# Mutational analysis of a minibinder against a ThuA domain-containing protein

The target was a ThuA domain-containing protein from Alphaproteobacteria.

Target sequence: MPEPKPRALIVHGGLELHQPRQGAEKVADMLTGSGMDVTVSDDANALVAPDVGQMALVVPVITGGTMPREKITPLLDALRNGTGMAGYHHCMSTTFRDVPQFRYAAGCTWVAHPGNIMCYRVHVTQPDDPIMAGITDFDHVSEQYYMHFDPAVEVLAETTFSGEHHPWRTNITMPVTFKTHYGAGRIFFTALGHTADELDLPDLRPVLHRGLLWAAGQGEAALRAIG

Starting binder sequence: MAEALAMVEEVMRTVTDPDLPESLETLRSLIEHLMAAEEAAARGEDPEENRAEAERLRLRAMEEVQELAYWFKEAGDLAHLREMERILRLLQ

All structures and outcomes below came from computational predictions, not from measurements.

## 1. T26Q/Y70E

In the prediction, T26Q/Y70E appeared to hurt binding severely. In the starting binder, T26 on helix 2 lay against target G115 and N116. Binder Y70 on helix 3 covered target G14, L15 and T63 and hydrogen-bonded to the T63 backbone. The mutant could not be placed reliably on the target. Replacing a ring with a carboxylate on this uncharged patch was plausibly costly, but the two mutations were not separated. The starting design remained the parent.

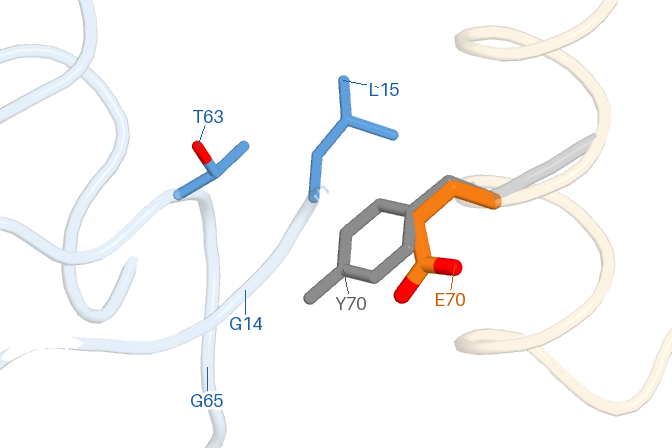
Y70E laid onto the parent's pose near target G14, L15, T63 and G65, with the old side chain in gray, the new one in orange and target residues in blue. Each close-up shows one of several predicted models, with close polar atoms joined by dashes; the text follows the consensus of the predictions, so the two can differ.

## 2. Y70W

Applied to the starting binder, Y70W was predicted to be beneficial for binding. The tryptophan covered the same target residues, G14, L15 and T63, without the hydrogen bond to the T63 backbone. This suggested that a broad aromatic surface mattered more here than the tyrosine hydroxyl.

Elsewhere, binder D19, E22 and E25 gained packing against target R97, V111 and H166, respectively. Binder E22 lost its packing with target H166, and binder T26 and L30 lost theirs with target N116. The mutant became the parent.

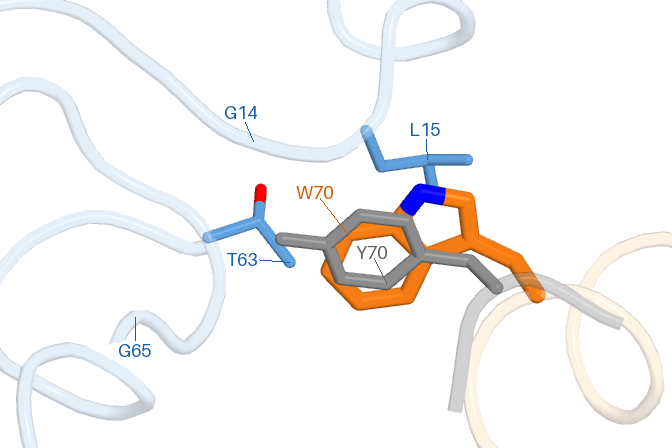
Y70W with target G14, L15, T63 and G65.

## 3. L20D

For the L20D mutant, modelled binding was far worse than for the parent. Binder L20, on helix 2, had only grazed target R97, yet the mutant had no dependable binding pose. So small a contact did not explain the result. Possibly another acid beside binder D17, D19 and E22 disturbed the start of the helix. L20 was retained.

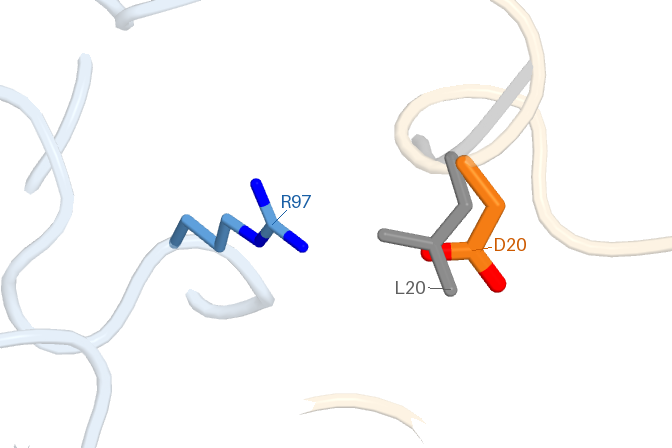
L20D laid onto the parent's pose, with target R97.

## 4. E64N

On computational assessment, E64N seemed to weaken binding greatly. Binder E64, on helix 3, had hydrogen-bonded to H113 and N116 in a target loop, whereas asparagine only brushed them. The shorter, neutral amide probably lacked the reach or charge to hold these partners. Binder L30 and H33 also lost their packing against target H165 and E164, respectively, although binder W71 gained contact with target T94. The parent was unchanged.

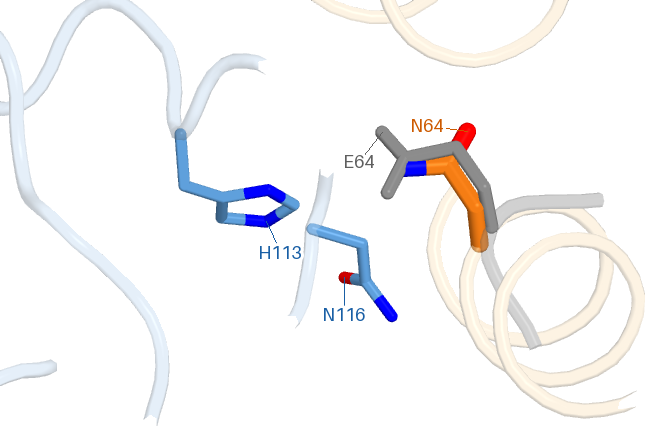
E64N with target H113 and N116.

## 5. L57N/E63N

Introduced together on helix 3, L57N/E63N was predicted to benefit binding. Binder E63 had rested against target L17, and N63 instead hydrogen-bonded to target N116. Binder L57 had made no persistent contact, and N57 touched target H165 only lightly. Packing between binder R60 and target I117 was lost.

An amide can both donate and accept hydrogen bonds, which suits an asparagine partner. The new bond was a plausible source of the gain, but neither mutation was tested alone. Both were carried forward with Y70W.

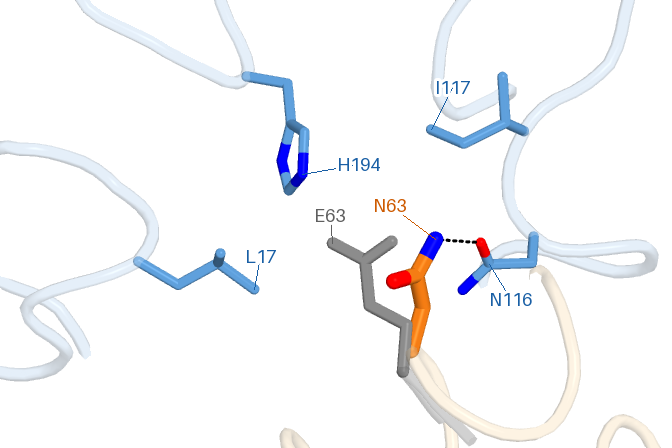
E63N with target L17, N116, I117 and H194.

## 6. S29N

The S29N mutant was computed to bind much less well than the parent. Binder S29, on helix 2, had nestled against target H165 and hydrogen-bonded to both its backbone and its side chain. Asparagine kept only the side-chain bond. Nearby, binder E25, L30 and H33 lost their packing against target H166, H165 and E164, respectively. The small serine probably let the helix approach this loop more closely than a larger residue could. S29 was retained.

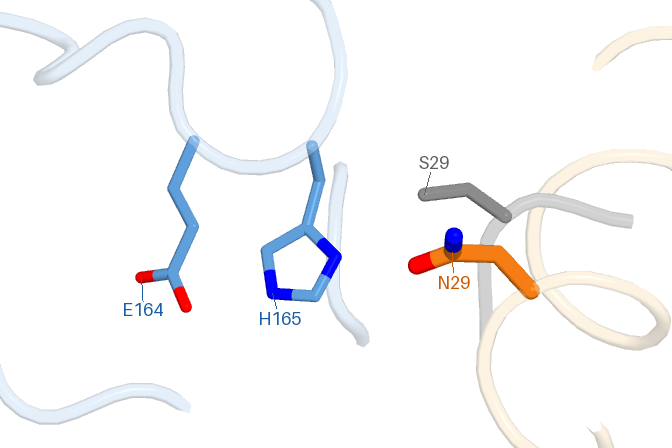
S29N with target E164 and H165.

## 7. L30A

In the model, L30A appeared to hurt binding. Binder L30 had extended from helix 2 to target G115 and H165, bridging two loops. Alanine kept only a marginal contact with H165, and its methyl group was presumably too small to fill the space. New packing between binder T26 and target N116 did not compensate, and the mutation was not kept.

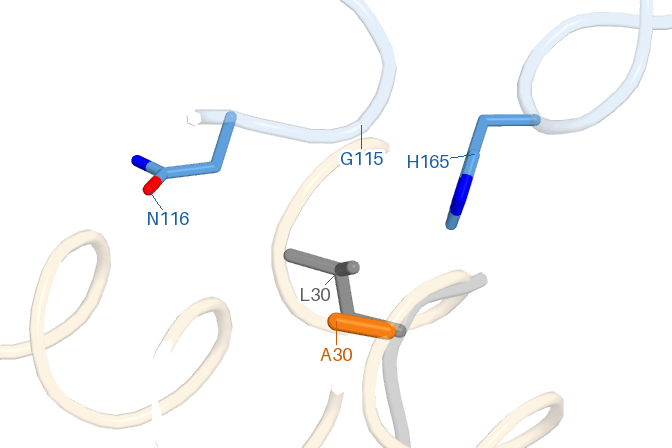
L30A with target G115, N116 and H165.

## 8. S29D/E67I

Applied to the parent, S29D/E67I was predicted to be highly detrimental to binding. Binder D29 kept none of the serine's interactions with target H165. On helix 3, binder I67 still lay against target L17 and removed a negative charge near target E143, but it could not form the glutamate's hydrogen bond to target H113.

The binder also shifted on the target. Its R60 met target I117, and its N63 packed against target N116 and hydrogen-bonded to target E143, while its D19 left target R97 and D98. Each mutation removed hydrogen bonding, so the loss could not be assigned to either. Neither was carried forward.

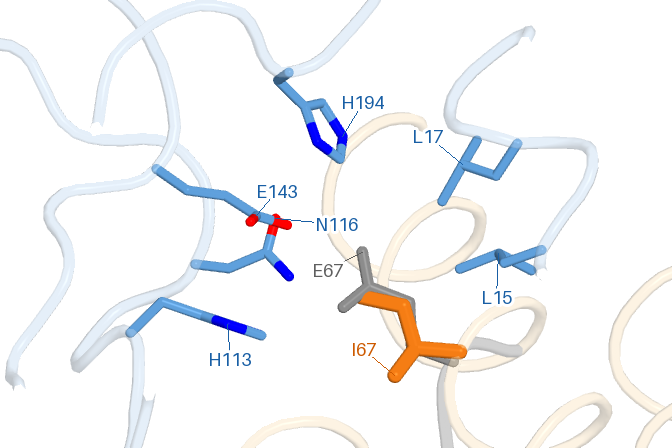
E67I with target L15, L17, H113, N116, E143 and H194.

## 9. D19E

For the D19E mutant, predicted binding was about the same as for the parent. D19, in a binder loop, had packed against target R97 and formed a salt bridge with it, while lying near the like-charged target D98. Glutamate preserved both interactions with R97 and avoided D98, and binder D17 gained its own salt bridge to R97. These apparently favorable electrostatic changes brought no clear advantage, and the parent was kept.

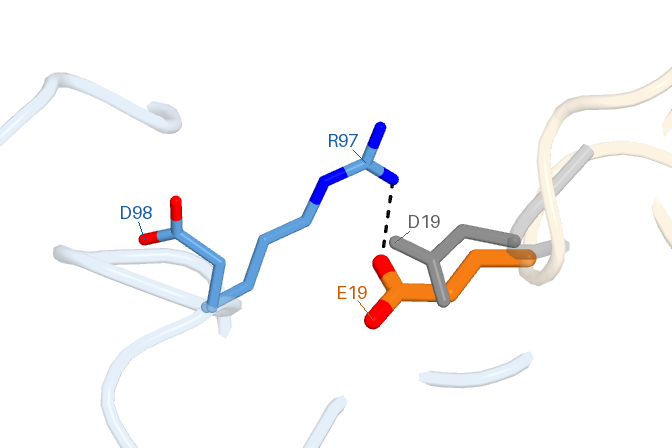
D19E with target R97 and D98.

## 10. L20Y

By computation, L20Y seemed neutral for binding. The leucine's glancing contact with target R97 disappeared, as did the hydrogen bond from binder S29 to the backbone of target H165. Tolerance of tyrosine but not aspartate suggested that binder position 20 needed a bulky or uncharged residue for reasons other than direct contact. The mutation was not adopted.

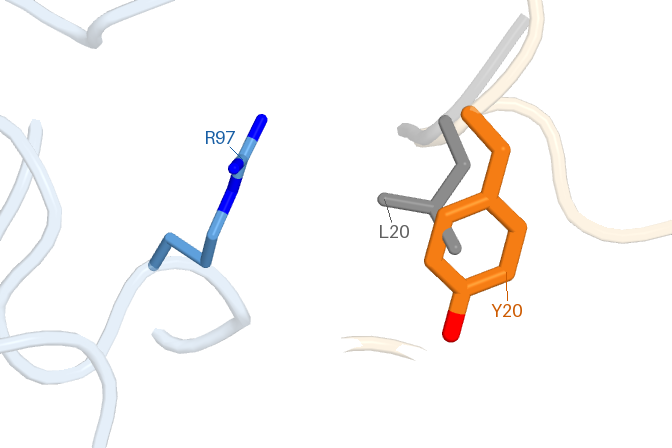
L20Y with target R97.

## 11. L30Y

In this binder, L30Y was predicted to be strongly detrimental to binding. Leucine had fitted against target G115 and H165, whereas no reliable pose emerged with tyrosine. The rigid ring was probably too large for the space between the two target loops. Together with L30A, this pointed to a limited range of acceptable sizes. The parent was unchanged.

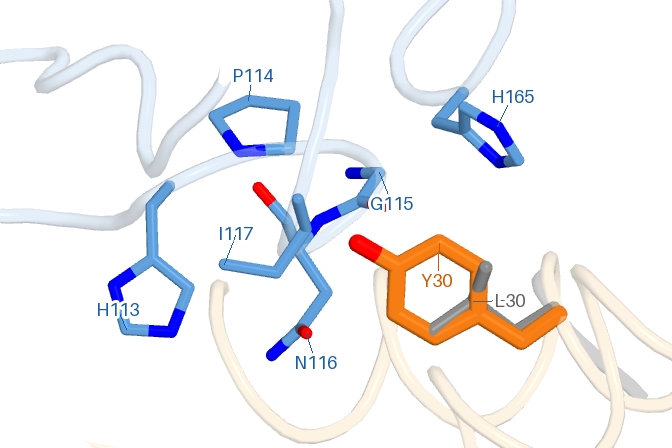
L30Y laid onto the parent's pose, with target H113, P114, G115, N116, I117 and H165.

## 12. E64R

With E64R, the binder was expected to engage the target far more weakly. The parent's glutamate had hydrogen-bonded to target H113 and N116, but the mutant's placement was too uncertain for contacts to be assigned. Arginine is longer, positively charged and a hydrogen-bond donor. With the E64N result, this suggested that the site favored an acceptor with the length and charge of glutamate. E64 was retained.

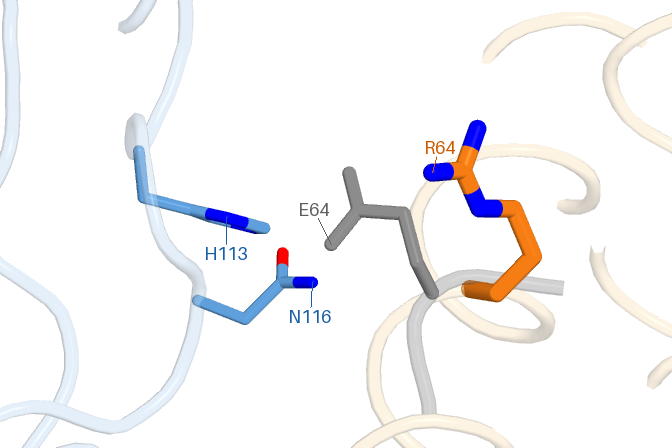
E64R laid onto the parent's pose, with target H113 and N116.

## 13. D19Y

In the prediction, D19Y appeared to help binding. Tyrosine gave up the salt bridge to target R97 but lay against both R97 and the target strand residue T109, and it placed no charge near target D98. Binder D17 took over the salt bridge, while binder E64 lost its hydrogen bond to target H113.

D19E had also recruited binder D17 and avoided target D98, without benefit. The wider packing of the aromatic ring was therefore the likelier explanation. The mutant became the parent, carrying D19Y/L57N/E63N/Y70W.

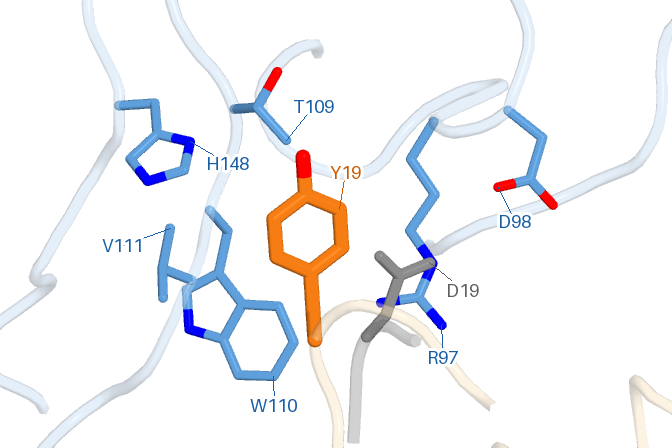
D19Y with target R97, D98, T109, W110, V111 and H148.

## 14. L30N

Applied to the new parent, L30N was predicted to be neutral for binding. The leucine's packing against target G115 and H165 was exchanged for a hydrogen bond to the G115 backbone, and binder E64 regained its bond to target H113. Unlike alanine and tyrosine, asparagine is fairly close to leucine in size and shape, so fit seemed to matter more here than hydrophobicity. L30 was retained.

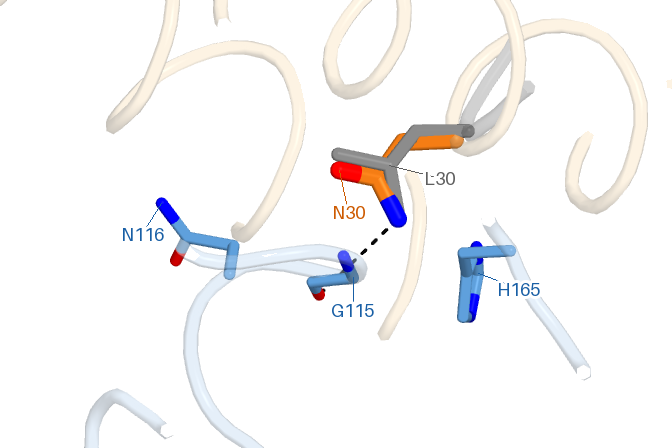
L30N with target G115, N116 and H165.

## 15. W71E

For the W71E mutant, modelled binding was worse. Binder W71, on helix 3, had spread across target T63, G64, T94, R97 and W110. Glutamate replaced this packing with a salt bridge to R97, while binder D17 lost its bridge to the same arginine. The bond from binder E64 to target H113 returned. An ion pair was apparently a poor substitute for the broad indole surface, and the mutation was dropped.

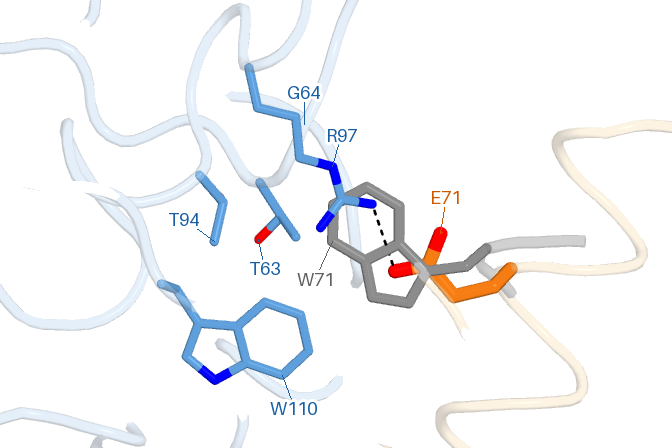
W71E with target T63, G64, T94, R97 and W110.

## 16. L68I

As computed, L68I seemed to leave binding essentially unchanged. Neither leucine nor isoleucine at this helix 3 position made lasting contact with the target, and the exchange conserved size and hydrophobicity. Binder E64 again recovered its hydrogen bond to target H113, with no evident benefit. The parent was kept.

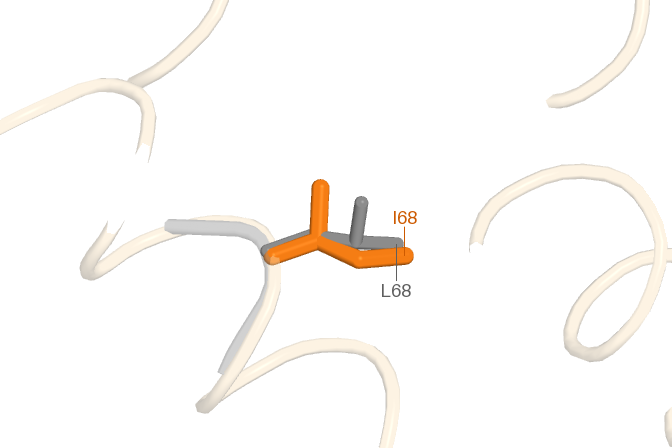
L68I, with no target residue close enough to be drawn.

## 17. N57D

Introduced into the parent, N57D was predicted to be neutral for binding. The faint contact of binder N57 with target H165 was lost, and the bond from binder E64 to target H113 reappeared. The asparagine thus seemed to contribute little directly to the interface. The mutation was not carried forward.

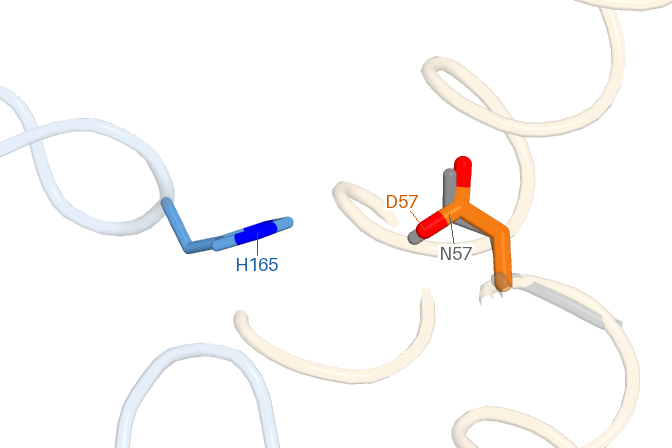
N57D with target H165.

## Final design and target preferences

The best design was mutant 13, which differed from the start by D19Y/L57N/E63N/Y70W. It ranked far above the starting binder in predicted binding, and its interface was modelled with confidence.

Final binder sequence: MAEALAMVEEVMRTVTDPYLPESLETLRSLIEHLMAAEEAAARGEDPEENRAEAERNRLRAMNEVQELAWWFKEAGDLAHLREMERILRLLQ

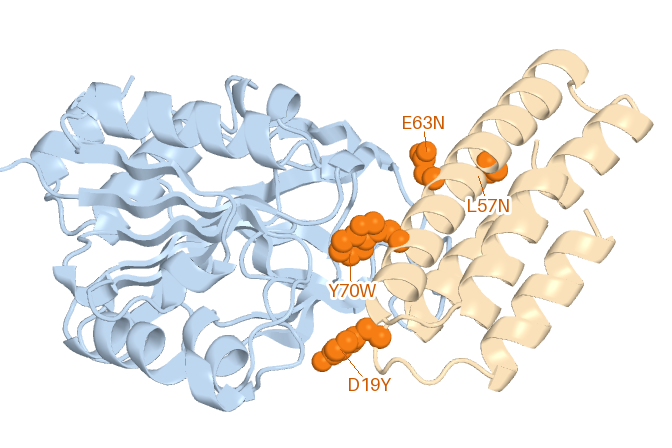
The whole final complex, with the target in pale blue, the binder in pale orange and side chains that differ from the start as orange spheres.

The predictions favored aromatic packing on this loop-rich site. Tryptophan was preferred at binder position 70, over target G14, L15 and T63, and at position 71, over target T63, G64, T94, R97 and W110. Tyrosine was preferred at binder position 19, against target R97 and T109, with binder D17 supplying the salt bridge.

Along the target's H113–I117 and E164–H166 loops, the predictions favored closely sized side chains, mostly polar. Binder position 64 was best served by glutamate, which bonded to target N116, and position 29 by a small serine against target H165. Position 30 accepted a medium-sized leucine or asparagine reaching target G115. Binder N63 also bonded to target N116, although its benefit was seen only together with L57N.

The predictions argued against aspartate at binder position 20, asparagine at 29, alanine or tyrosine at 30, asparagine or arginine at 64, and glutamate at 71. T26Q/Y70E and S29D/E67I were disfavored as pairs. Conservative exchanges at positions 57 and 68, which had little or no contact with the target, were tolerated but offered no predicted gain.